# Nanobody variants against a DUF1934 domain-containing protein

The target was the DUF1934 domain-containing protein from *Ligilactobacillus faecis*.

Target sequence: MVVKAQEVTITLKTIQTQANDVEEYDLETKGELFQKGETLYLRYEEELEGQTVKTTFKIKDEQLLLTRRERALSSSLDLRPGQLTTTRYQTQYGALYLEVNCLKYTFKRVDEKTGQLKATYELSNGQEILGKYKLRLQFKA

Starting nanobody, numbered sequentially along the chain: QVQLQESGGGLVQAGGSLRLSCAASGNITSRTIFGWYRQAPGKEREFVAAIVPFDFTFYADSVKGRFTISRDNAKNTVYLQMNSLKPEDTAVYYCASGGGRYWGQGTQVTVSS

A model of the two together, with the target as the first chain:
Amino acid sequence: MVVKAQEVTITLKTIQTQANDVEEYDLETKGELFQKGETLYLRYEEELEGQTVKTTFKIKDEQLLLTRRERALSSSLDLRPGQLTTTRYQTQYGALYLEVNCLKYTFKRVDEKTGQLKATYELSNGQEILGKYKLRLQFKA
Amino acid sequence: QVQLQESGGGLVQAGGSLRLSCAASGNITSRTIFGWYRQAPGKEREFVAAIVPFDFTFYADSVKGRFTISRDNAKNTVYLQMNSLKPEDTAVYYCASGGGRYWGQGTQVTVSS
């Protein structure tokens, strides 16, 4: 059953550690929240460097699928706690494949229009860790 | 926006080496993709090398093993190390970013026989 999308305010914070460099990404924006079956969808767009970036969170109790699409780059991040997965970064020059190790994932919903999720994960090339990430997202109507 | 400025071009004998630099203005992140392209007289601009997230690199077949792209994010600078140069490498070399959205003005590389 497809329900109508609900506009929500999204607050996202990501802390990325790569080697010794720490970067923070903070976003507050409007997005769409809707439910299809057991999957909760959260979508939003943002303008970065003159390009529209479309982001979708497909949220389940034990899995988060995060996709990002922009003109020259697309990626899909499949976070399943305790499991290794593969992400694919598609560029105009070729595809990259990285391993994803999801260390923690929690999703808590206050009501149909309010919730938060947290994830901790690592990206690697199979030999060394390329980055460590802590992601916190909140949404509310 | 991004502004790009190439430097390091010049005249070099065949078999020699040259390093090009591309200075970028603005904040450069691990997501930023840079490319080098070249255009010889009377020919279309062609791909040379690219560097993408996590410092993965791609090269045109004609330059593999001879050219190396790298970057220094602290200096917002991308490099192209060119070794074993051939007269066929003679061209104006351009730095590009944003998947081809932003371009520098180019630097001339001339390889003499």

All structures and binding outcomes described here were computed, not measured.

## 1. N27D+F56W

The variant N27D+F56W ranked worse than the starting design, which remained the baseline. In CDR2, F56 had rested against the target leucines L96, L98 and L130, whereas tryptophan kept only L96. Position 27 in CDR1 grazed target E49 both before and after. A poor fit of the larger ring among the leucines was a plausible cause, but neither swap was tested alone.

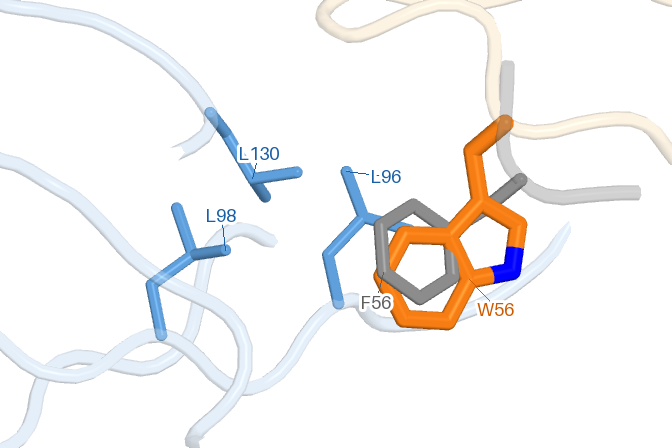
F56W beside target L96, L98 and L130, with the old side chain in gray, the new one in orange and target residues in blue. Dashes in these pictures mark polar contacts in a single prediction; only those that persist from model to model count as bonds in the text.

## 2. S30K

S30K in CDR1 left the ranking essentially unchanged. Serine had only brushed target Q16, Q18 and E23, while lysine lay against E23 and formed a salt bridge with it. The cost of desolvating and ordering a flexible lysine may have cancelled the benefit of that charge pair. The swap was not kept.

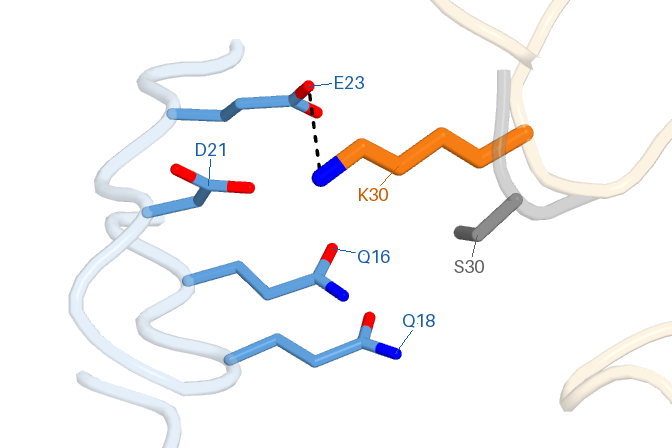
S30K with target Q16, Q18, D21 and E23.

## 3. R31I+D55N

R31I+D55N was inferior to the baseline by the score and was dropped. R31 in CDR1 had made a salt bridge with target E70, and isoleucine offered only a glancing contact with target L48. Position 55 in CDR2 had no stable target contact in either form. Losing the charge pair was the likelier explanation, although an effect of D55N could not be excluded.

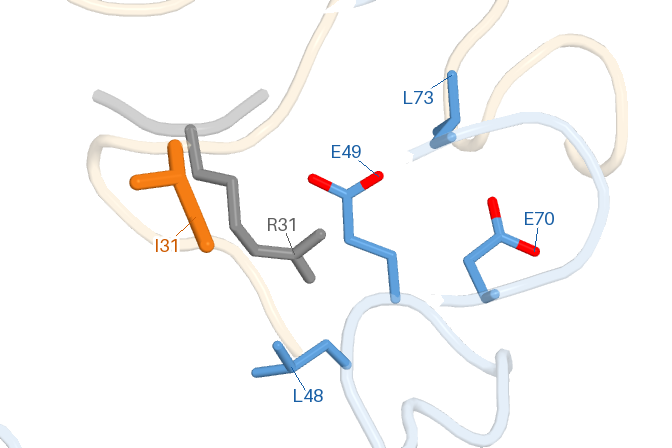
R31I with target L48, E49, E70 and L73.

## 4. F54K

F54K in CDR2 produced a large predicted loss and was discarded. Phenylalanine had sat among target Q18, Y89, L98, L123 and L130, a mostly hydrophobic group, but lysine reached only L123 and Y133. Contacts also shifted elsewhere, and binder Y102 lost its hydrogen bond to the backbone of target E49. A charged amine was probably a poor substitute for a ring in such nonpolar surroundings.

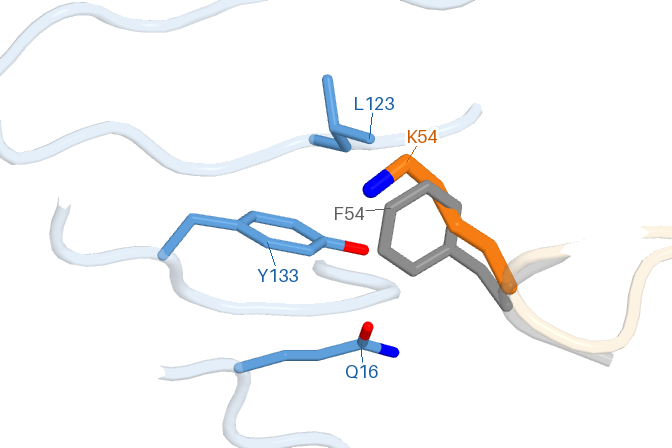
F54K with target Q16, L123 and Y133, the old binder superimposed on the new pose.

## 5. T32S+A50G

T32S+A50G ranked better and became the baseline. In CDR1, serine hydrogen-bonded to target E49, which threonine had scarcely reached. In CDR2, removing the methyl group of A50 left only a faint contact with target Y93. Binder I33 also gained a contact with target A72, and binder G99 made backbone hydrogen bonds to target R71 and Q92. The smaller residues may have let the loops settle more favorably, but the gain could not be assigned to either swap.

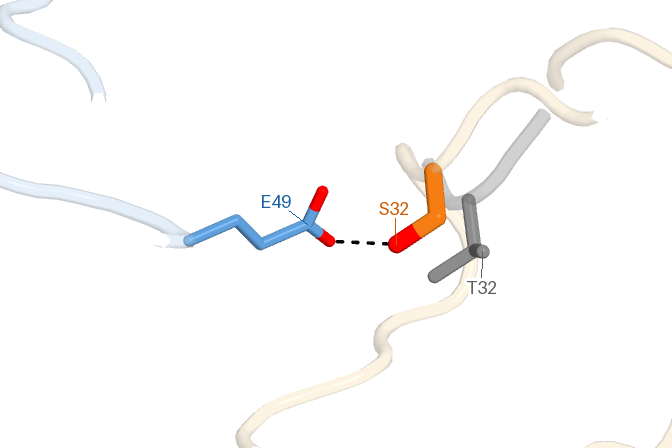
T32S beside target E49.

## 6. S32I

S32I brought a predicted loss, so serine stayed. Isoleucine touched target E49 but had no hydroxyl with which to keep the hydrogen bond. The backbone bond from binder G99 to target Q92 disappeared too. This suggested that a small hydrogen-bond donor suited this CDR1 position better than a branched hydrocarbon next to the carboxylate.

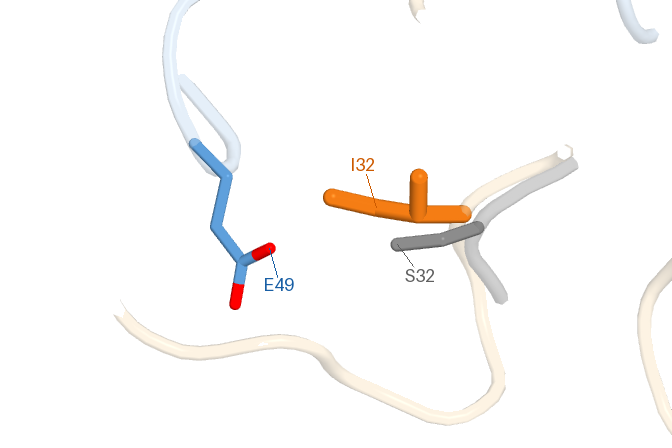
S32I beside target E49.

## 7. G98R

The CDR3 swap G98R was superior by the score and was carried forward. Glycine had offered only a backbone hydrogen bond to target Q51. Arginine kept that bond, stretched along target L48, E49, Q51, E70 and A72, and formed salt bridges with E49 and E70. Its length and positive charge appeared well matched to this acidic patch. The gain came even though binder R31 gave up its own salt bridge to E70, binder F54 left target Q18, and binder G99 lost its bond to target R71.

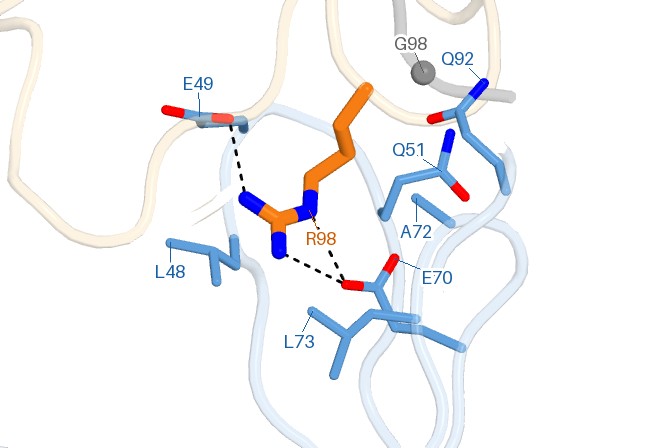
G98R with target L48, E49, Q51, E70, A72, L73 and Q92.

## 8. P53A

With P53A in CDR2, the design ranked far worse, and proline was retained. Proline had contacted target L73 and Y89, while alanine kept only Y89. Binder F54 also lost Y89, and binder I33 lost target Y93, although some new contacts appeared elsewhere. Because proline restricts the backbone, it may have been holding the loop in a shape that presented F54 well.

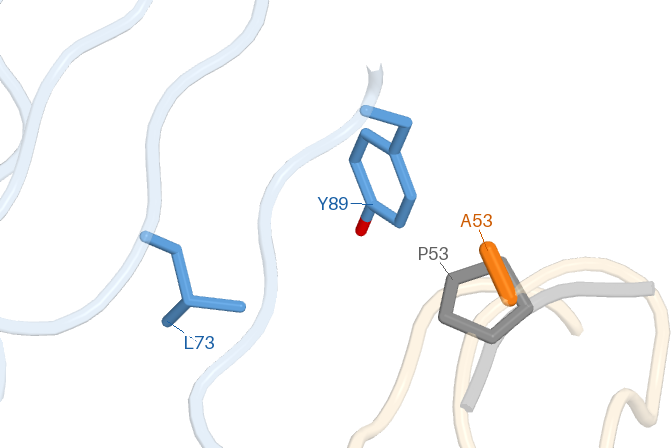
P53A with target L73 and Y89.

## 9. R101L

R101L in CDR3 ranked worse than the baseline and was not adopted. Arginine had touched target G50 and hydrogen-bonded to its backbone. Leucine lay against target G50 and Q51, but its side chain could not make that bond. Binder R98 also lost its backbone bond to Q51, so trading polar contacts for nonpolar bulk probably did not suit this target loop.

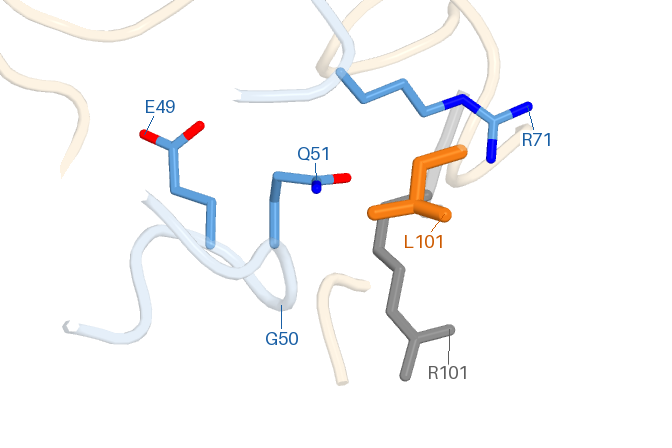
R101L with target E49, G50, Q51 and R71.

## 10. S32M

S32M was far inferior by the score and was set aside. Like isoleucine, methionine replaced the hydrogen bond to target E49 with simple packing. Here binder R98 also stopped nestling against target L48, E70 and A72. The long CDR1 side chain may have crowded the arginine, which shared E49 with it, and that would account for a larger loss than with S32I.

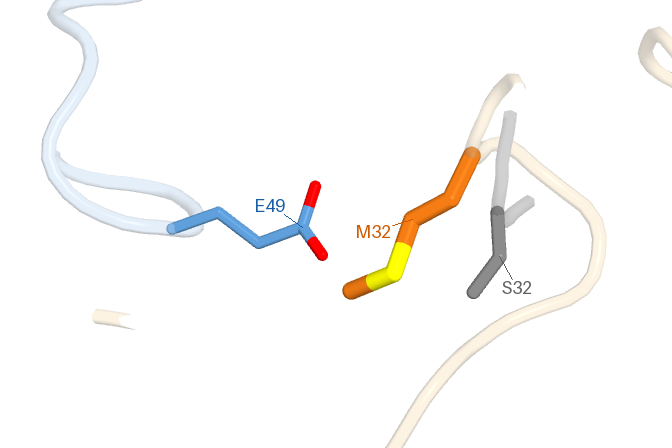
S32M beside target E49.

## 11. S30F

S30F in CDR1 gave a predicted gain and joined the baseline. In the preceding baseline, serine had hydrogen-bonded to target Q16 and E23. Phenylalanine gave up those side-chain bonds, kept the backbone bond to E23, and spread across the target strand residues Q16, Q18, D21, V22 and E23. Binder R31 also gained a salt bridge with target E46. Even polar side chains have carbon-rich stems, and covering them with a flat ring may have achieved what the lysine salt bridge had not.

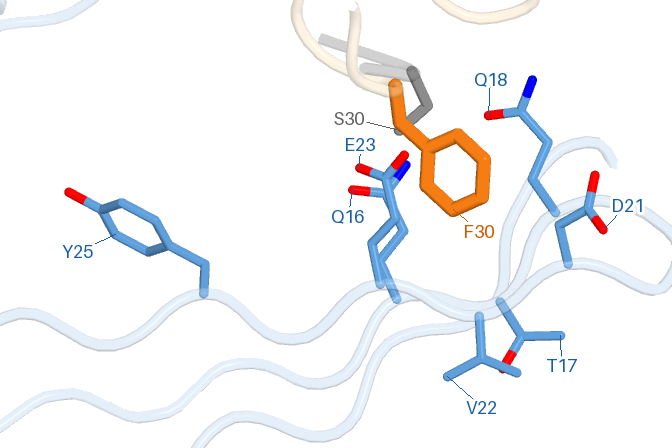
S30F with target Q16, T17, Q18, D21, V22, E23 and Y25.

## 12. F30Y

F30Y ranked worse, leaving phenylalanine in place. Tyrosine added a hydrogen bond to target D21 and preserved the backbone bond to E23, but it no longer lay against Q16 or V22. Accommodating the hydroxyl may have drawn the ring away from a better packing position. As with S30K, a new polar interaction at this site did not improve the ranking.

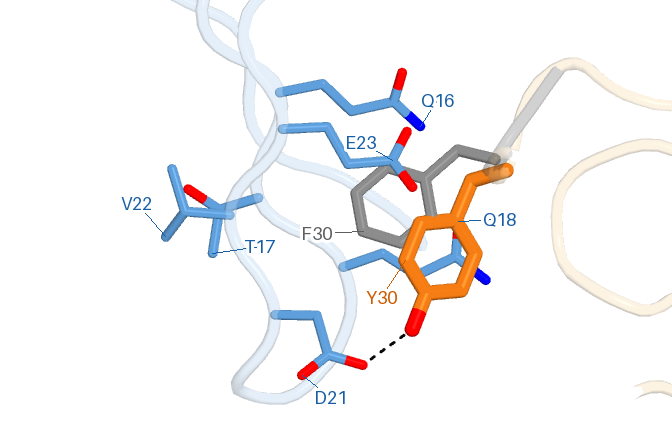
F30Y with target Q16, T17, Q18, D21, V22 and E23.

## 13. I33A+F58W

The variant I33A+F58W was a predicted loss, and neither swap was kept. I33 in CDR1 had fitted against target A72, Q92 and Y93, whereas alanine made a backbone hydrogen bond to target E49 instead. In CDR2, W58 met the same target residues as F58 had: Y93, G94 and L96. Binder F30 shifted from target Q18, D21 and V22 toward T14 and E24. The missing isoleucine bulk may have unsettled the pose, though the larger tryptophan could also have contributed.

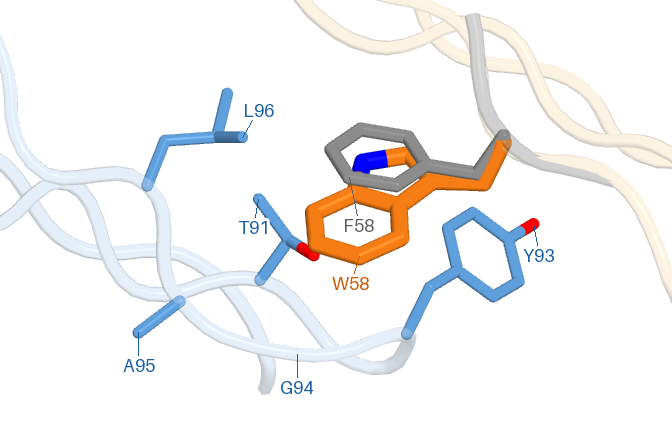
F58W with target T91, Y93, G94, A95 and L96, the old binder superimposed on the new pose.

## 14. G35W

G35W in CDR1 ranked far worse and was discarded. Glycine had made a backbone hydrogen bond to target Y93, which tryptophan replaced with packing against T91 and Y93. Binder I33 lost its contacts with target A72 and Y93. The bulky indole probably intruded on space that the target tyrosine needed in order to approach the binder backbone.

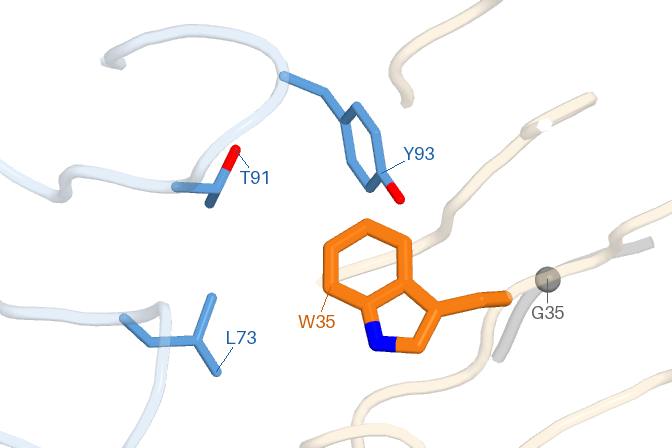
G35W with target L73, T91 and Y93.

## 15. I33Y+F34Y

A large predicted loss followed from I33Y+F34Y in CDR1, so the baseline stood. Y33 hydrogen-bonded to target E70 and touched E70, A72 and L73, abandoning the isoleucine's contacts with Q92 and Y93. Position 34 only skimmed target Y93 in either form. Binder R98 lost its packing against target Q51 and E70, along with its backbone bond to Q51. Competition between Y33 and R98 around E70 was a possible cause, but the swaps were not separated.

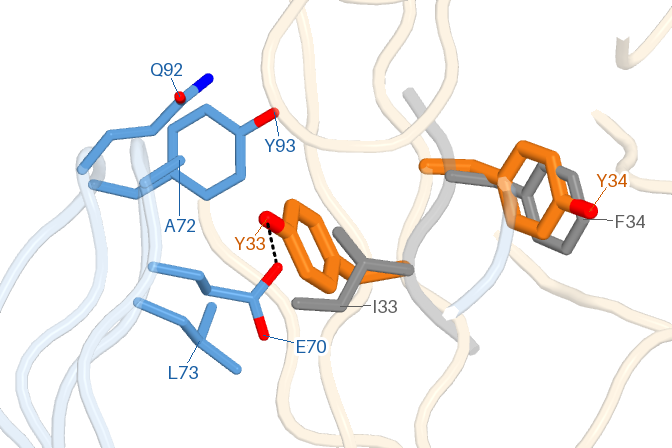
I33Y+F34Y with target E70, A72, L73, Q92 and Y93.

## Final design

The best design was variant 11, which carried S30F+T32S+A50G+G98R. It ranked far better than the starting nanobody, and its interface was predicted with confidence.

Final sequence: QVQLQESGGGLVQAGGSLRLSCAASGNITFRSIFGWYRQAPGKEREFVAGIVPFDFTFYADSVKGRFTISRDNAKNTVYLQMNSLKPEDTAVYYCASRGGRYWGQGTQVTVSS

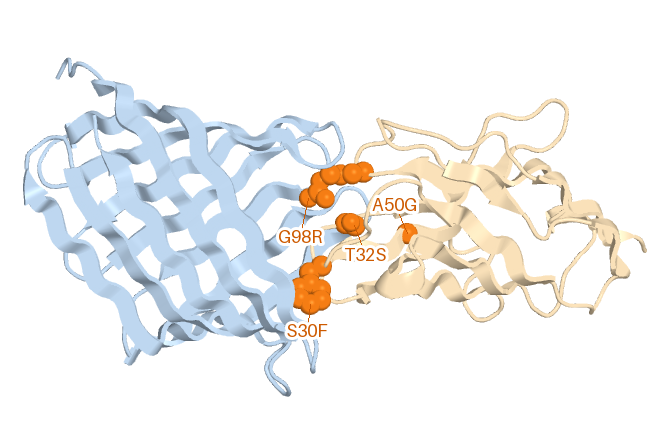
The final complex, with the target in pale blue, the binder in pale orange and side chains that differ from the start as orange spheres.

## What the predictions favored

On the target's hydrophobic surface around Y89, L96, L98, L123 and L130, the predictions favored CDR2 phenylalanines at binder positions 54 and 56, preceded by P53. Single swaps supported P53 and F54, while the evidence for F56 came from a paired swap. Across the target strands from Q16 to E23, phenylalanine was the best residue tried at binder position 30.

The acidic patch at target E49 and E70 was best served by arginine at binder position 98 and a small hydrogen-bonding serine at 32. Binder R31 paired with target E46, and arginine at binder position 101 was preferred to leucine beside target G50.

Target Y93 appeared to need both an enclosure and room to enter it. Binder I33, F58 and the framework residues Y37 and F47 surrounded it, with hydrogen bonds from Y37 and the G35 backbone, although the framework positions were never varied.

In the binder, the predictions argued against lysine at 54, alanine at 53, tryptophan at 35, larger hydrophobic residues at 32 and a ring hydroxyl at 30. Less directly, paired swaps cautioned against replacing R31 or I33 and against enlarging F56 or F58 to tryptophan.